# A nanobody against the molecular chaperone Tir

A helical glutamate of Tir, a molecular chaperone from Pseudomonadota, holds its charge right beside a patch of hydrophobic side chains. That was the site of the modelled nanobody followed here. Every structure and binding effect described was predicted by computer, not measured.

Target sequence: MKTIKDFQDFLAAVRSETGIDAMTADEDGLMSVRVNDEFNLNLQFIEASGKILCFVETATLPQDAPASVYRELLAAALFGSETAGGYFALESKTGAVVYNYLFDSDRVEADVEQFVETLEKILQLCGMWAMRIEDLLKESEPEHQIEQVTTGRIYP

Starting nanobody: DVQLQESGGGSVQAGGSLTLSCTASGLIFGIYNTGWYRQAPGKERELIATIFSSGTTYYKDSVQGRFIITRDNTGDNTKSTVTLQMNRLKPEDTAVYYCNTKSFRGNTETWGQGTRVTVSS

This is the structural model for those sequences.
């Protein structure tokens, strides 16, 4: 893909594969859809590099979130072991924890089914980490520490 | 659309076991996860176990090691059955249990009707 028009044409194939008619890009090459009333799935075409950036806001941390949350997120990124080839990043102003995954537009154009399967895996990963982050935040609350000793575990 | 039928609830004494079943029918292709939630009286509904289409599982710490979620493909090809084996039940496990399915294809989320589990001391 070289242009936003090429990306819009690609999304027609994605709409056919997913059955989600709302998967349409705007004039800036951004597609956003709400999935299962849980996540906004975003795809941004980057003309300069021919990449498609997928990003999903997974959680929002309070300003006083414990260091353990940040430690767990950083540990997950080691060698890509728990991030499925993408990465989590923090928007410092809002506390948003955002998952990011970069697609090569030429590769995904050749195999739309594999692209959709990768999006499904991204949503699974974001769902698992949203649950883990929520558990970590509850574990750190004083009143919650009296009622609960452990949190959920992620098993790949 | 997807329809869910839950079964296997009931009453049991502490230390006992129950098996819950969730059978999905209808447009079941593209379900990428199936989860069990529970809601105790006066509490919020909480996720306790998930099985993804990959077979990867997640358990809330309070049920880890006691509950086992599995997918059974021995049924009708038009149906998908997920089970929750609940062992060493405690009074704290008393709740209404709900099955939930999520599909990215078609952007569909479906809830079961709920099944009551009561664990007496």

Numbering runs sequentially along each chain, without an antibody scheme. All mutations were in the binder, each mutant being built on the best design so far.

## The CDR3 backbone

T108S, in CDR3: probably a neutral change in predicted binding. Serine, like threonine, hydrogen-bonded through its backbone to the target's N36, a contact that should not need the missing methyl group. The starting design was kept.

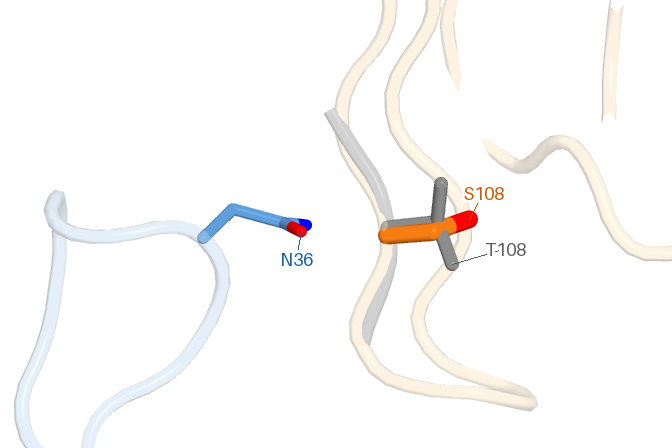
T108S beside the target's N36, with the old side chain gray, the new one orange and target residues blue, as in all the close-ups. Here and below, any dashes link polar atoms that lie close in one sampled model; a bond that most other predictions lack is treated as absent in the text.

## The hydrophobic patch and CDR2

Carrying Y58L/F104L/R105N, the binder was predicted to be far weaker than the starting design. In CDR3, F104 had nestled among the target's T18, I20, M23, V35, L41, V116, L119, E120 and L123, while R105 formed salt bridges to target E17 and E120. In CDR2, Y58 had rested on the target's M131 and hydrogen-bonded to its D135. The mutant, stripped of two rings and a charge, could not be placed reliably, and no one mutation could be blamed.

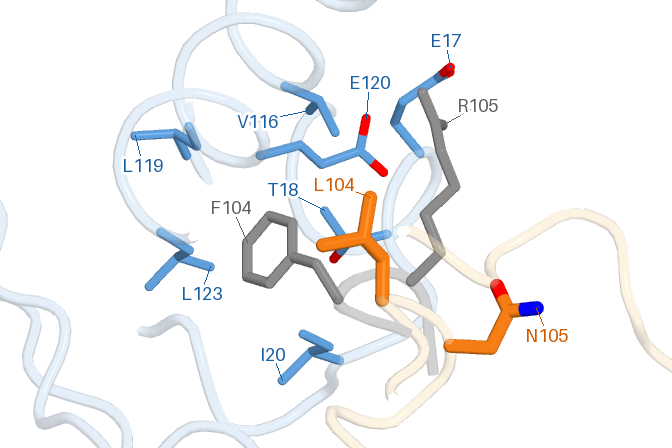
F104L/R105N laid onto the earlier pose, with target E17, T18, I20, V116, L119, E120 and L123.

My read on S53D/F104Y/R105E: probably a large loss in computed affinity. Again the binding position was uncertain. S53 in CDR2 had only grazed the target's Q124. At the CDR3 tip, the mutant added a hydroxyl to a ring in greasy surroundings and reversed a charge facing two glutamates, both plausible penalties.

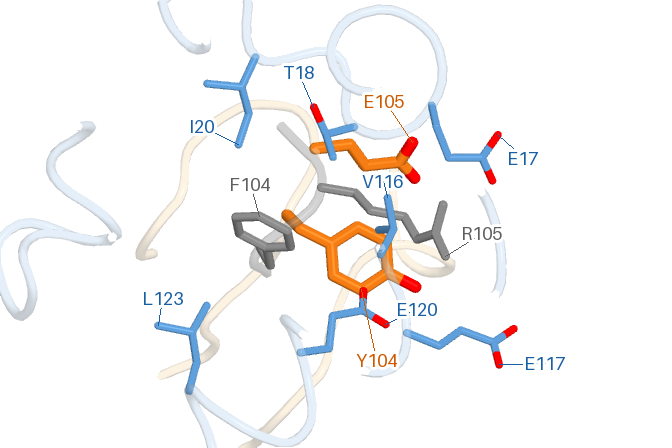
F104Y/R105E laid onto the earlier pose, with target E17, T18, I20, V116, E117, E120 and L123.

T56V/F104W: probably a worse binder, by prediction. T56 in CDR2 had barely reached the target's M128, whereas F104 had been closely surrounded. Tryptophan may have been too bulky there, but with two mutations and no dependable pose, that remained a guess. The starting design still stood.

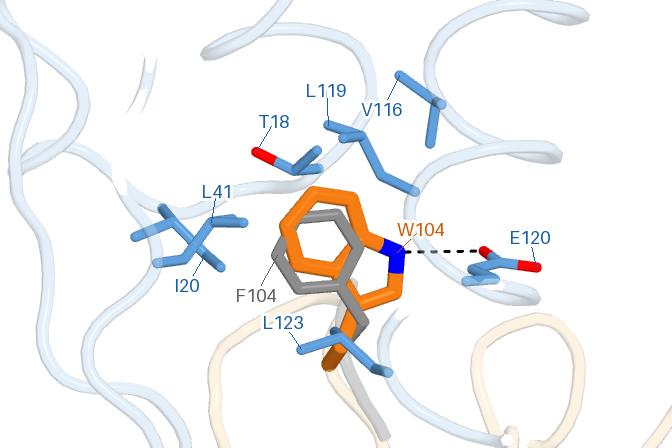
F104W with target T18, I20, L41, V116, L119, E120 and L123.

## The flanks of CDR3 and CDR1

With S103A/G106Y in CDR3, the binder was expected to be stronger than the starting design. S103 had only brushed the target's N36, but A103 made a backbone hydrogen bond to it. Y106 kept glycine's backbone bond to target T18 and also packed against G19, where the lack of a side chain may leave room for a ring. Elsewhere, binder T50 and F52 gained packing on target M131 and G127, while framework K60 lost its salt bridge to target D135. Both mutations were carried forward.

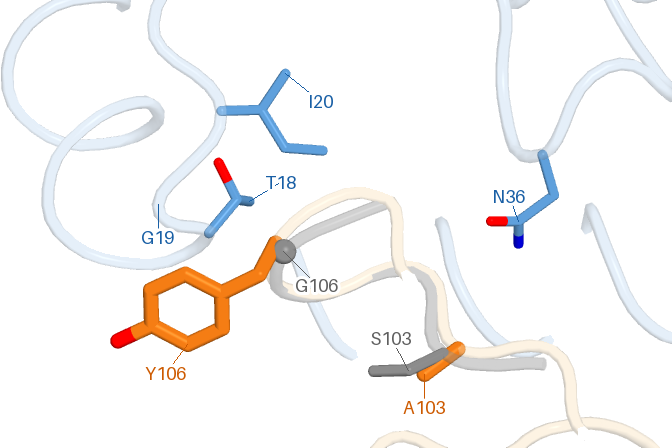
S103A/G106Y with target T18, G19, I20 and N36.

For N33T/T108L/E109D, my reading was a large gain in predicted affinity. In CDR1, N33 had lacked a steady contact, whereas T33 hydrogen-bonded to the target's Q124. Nearby I31 settled against target E120 and K121, adding a backbone bond to E120, though binder Y32 lost its bonds to target N36 and E38. In CDR3, L108 kept the backbone bond to N36, which D109, like E109, scarcely touched. A reseated CDR1 was a plausible explanation, but no mutation was tested separately. This became the best design so far.

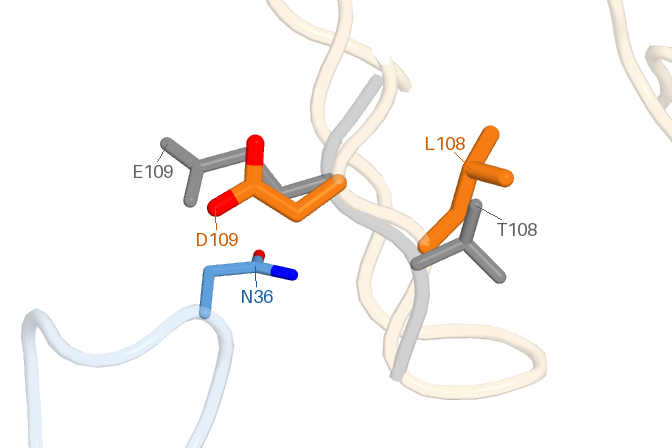
T108L/E109D beside the target's N36.

## The CDR3 tip

F104Y, on its own: probably a far worse binder in the model. The ring left the target's I20, M23, L41 and L119 and lay toward N36, E38 and F39, hydrogen-bonding to E38. The pose shifted, and binder I31 lost its backbone bond to target E120. The hydrophobic patch apparently suited the hydroxyl poorly, and new polar contacts did not compensate.

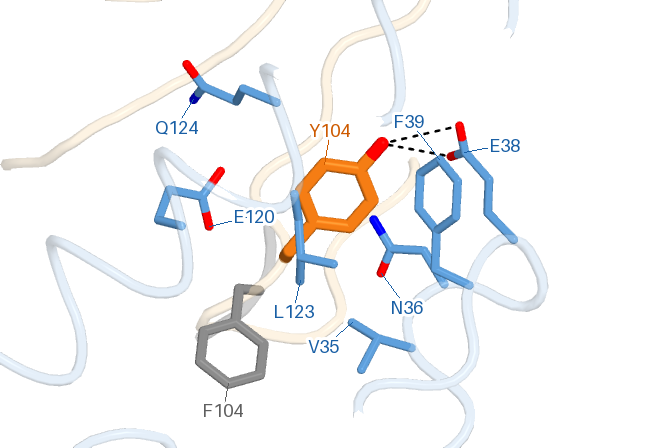
F104Y with target V35, N36, E38, F39, E120, L123 and Q124.

Carrying K102Y/R105I/Y106V, the binder was predicted to be much weaker than the best design so far. I105 gave up arginine's salt bridges and moved onto the target's M23, V116, L119 and L123, the surface F104 had occupied. V106 lost the backbone bond to target T18, and Y102 only skimmed N36, against which lysine had packed. The pose shifted, perhaps because a second hydrophobic residue competed for the patch.

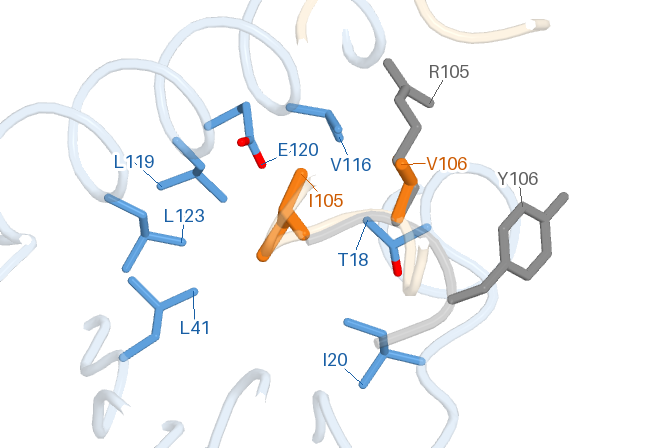
R105I/Y106V with target T18, I20, L41, V116, L119, E120 and L123.

## The helix face and the acidic rim

My read on Y58R, in CDR2: probably a steep drop in modelled affinity. Tyrosine had packed against the target's M131 and D135 and hydrogen-bonded to the latter. Arginine could in principle pair with that aspartate, yet no trustworthy pose emerged. Leucine here had also been part of a weaker prediction, so the combination of ring and hydroxyl may have mattered.

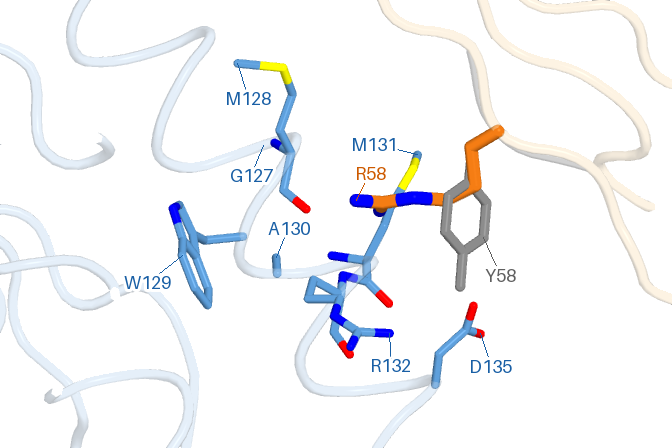
Y58R laid onto the earlier pose, with target G127, M128, W129, A130, M131, R132 and D135.

I31K/F52N: probably far worse for predicted binding. In CDR1, I31 had packed against the target's E120, K121 and Q124, but lysine made only glancing contacts, despite the glutamates nearby. In CDR2, F52 had covered target Q124, G127, M128 and M131, of which asparagine retained just Q124. Both mutations removed nonpolar packing from the helix, a likely shared cause.

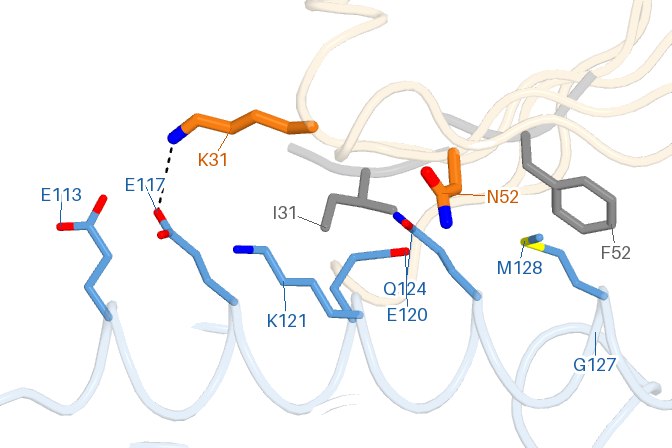
I31K/F52N with target E113, E117, E120, K121, Q124, G127 and M128.

With R105G alone, the binder was expected to be far weaker than the best design so far. This CDR3 arginine had bridged the target's E17 and E120 and hydrogen-bonded to the E17 backbone. Glycine offered no side chain for either job, and the model found no convincing placement. Every replacement tried here removed the positive charge, which suggested that it mattered, although glycine may also have loosened the loop.

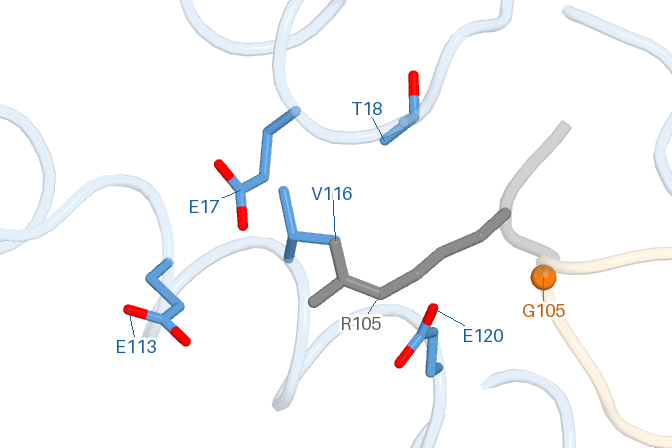
R105G with target E17, T18, E113, V116 and E120.

I read T50F/F104Y as a large loss of predicted affinity. T50 in CDR2 had packed on the target's M131 and F104 in the hydrophobic patch, but the mutant's contacts could not be established. Since F104Y had been costly alone, this said little about phenylalanine at position 50.

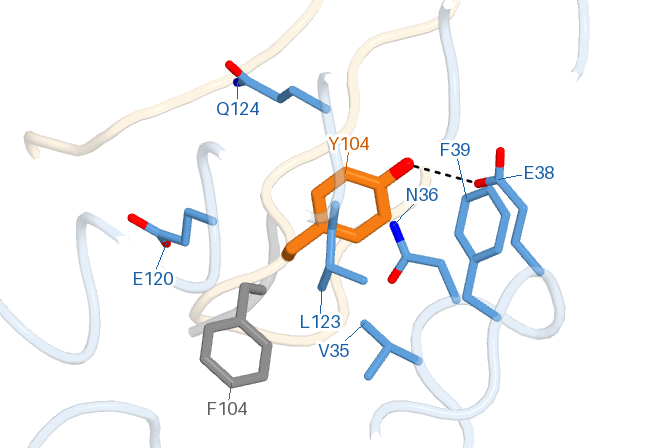
F104Y with target V35, N36, E38, F39, E120, L123 and Q124.

## CDR1, CDR2 and the hydrophobic patch

F29S, in CDR1: probably a better binder, as computed. F29 had made no lasting target contact, and serine merely brushed the target's E120. Binder S54 gained a backbone bond to target Q124, while Y32 and T33 lost their bonds to it. These contacts did not clearly explain the gain. F29S joined the best design so far.

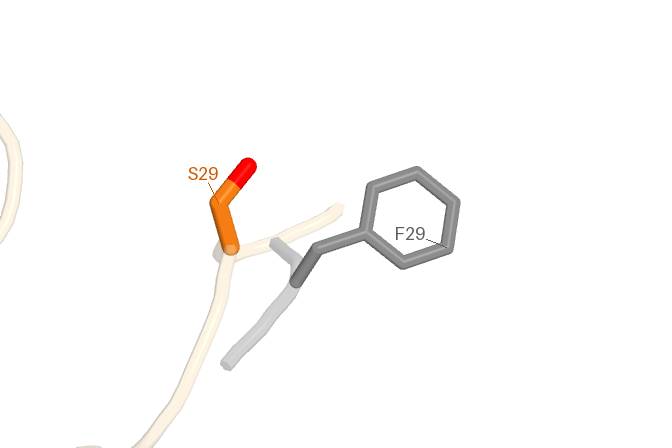
F29S, with no target residue close enough to be drawn.

Carrying S53N/F104V, the binder was predicted to be much weaker than the best design so far. N53 in CDR2 preserved serine's backbone bond to the target's Q124. V104, however, reached only target V35, E120 and L123, losing T18, I20, M23, L41 and L119. Valine's short reach was the likelier cause, though it was not tested alone.

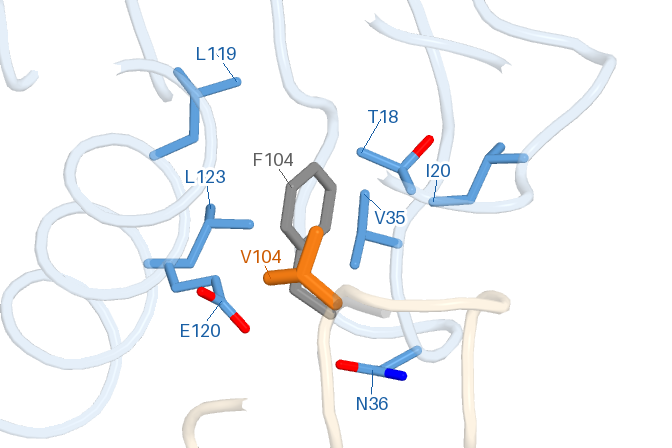
F104V with target T18, I20, V35, N36, L119, E120 and L123.

My read on F52M/T56G, both in CDR2: probably a large fall in computed affinity. M52 still met the target's Q124 and M128 but missed G127 and M131, and G56 lost threonine's packing on M128. Binder S53 and S54 also lost their backbone bonds to Q124. A flexible chain and a glycine may have supported the loop less well than the ring and threonine had.

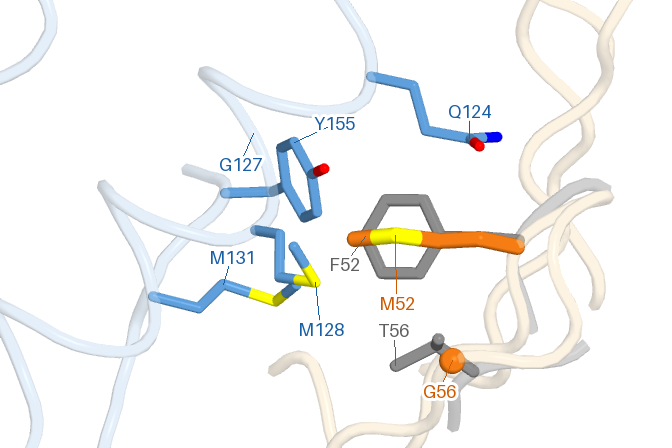
F52M/T56G with target Q124, G127, M128, M131 and Y155.

## The whole interface

The best design overall carried F29S/N33T/S103A/G106Y/T108L/E109D. It was predicted to bind far better than the start, with a confidently modelled interface.

Final nanobody: DVQLQESGGGSVQAGGSLTLSCTASGLISGIYTTGWYRQAPGKERELIATIFSSGTTYYKDSVQGRFIITRDNTGDNTKSTVTLQMNRLKPEDTAVYYCNTKAFRYNLDTWGQGTRVTVSS

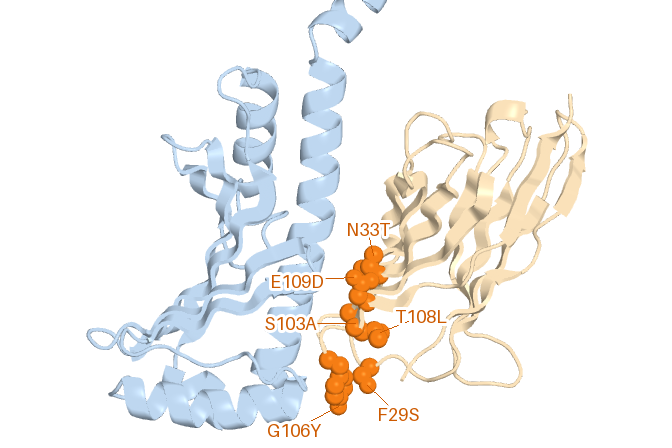
The final complex, with the target pale blue, the binder pale orange and side chains that differ from the start as orange spheres.

At the CDR3 tip, the predictions favored F104 in the target's hydrophobic patch and positively charged R105 between target E17 and E120. Around them, binder A103, Y106, N107 and L108 hydrogen-bonded to target T18, R34 and N36. These bonds relied largely on backbone atoms, and positions 103, 106 and 108 accepted new side chains.

Along the target helix from E120 to D135, the predictions favored nonpolar I31, aromatic F52 supported by T50 and T56, and Y58 offering both a ring and a hydrogen bond. Off the main contact surface, serine was preferred to phenylalanine at 29.

The predictions argued against adding a hydroxyl at 104, removing the charge at 105 or putting arginine at 58. Less directly, because the mutations came in groups, they also argued against resizing F104 or giving up the packing of I31 and F52.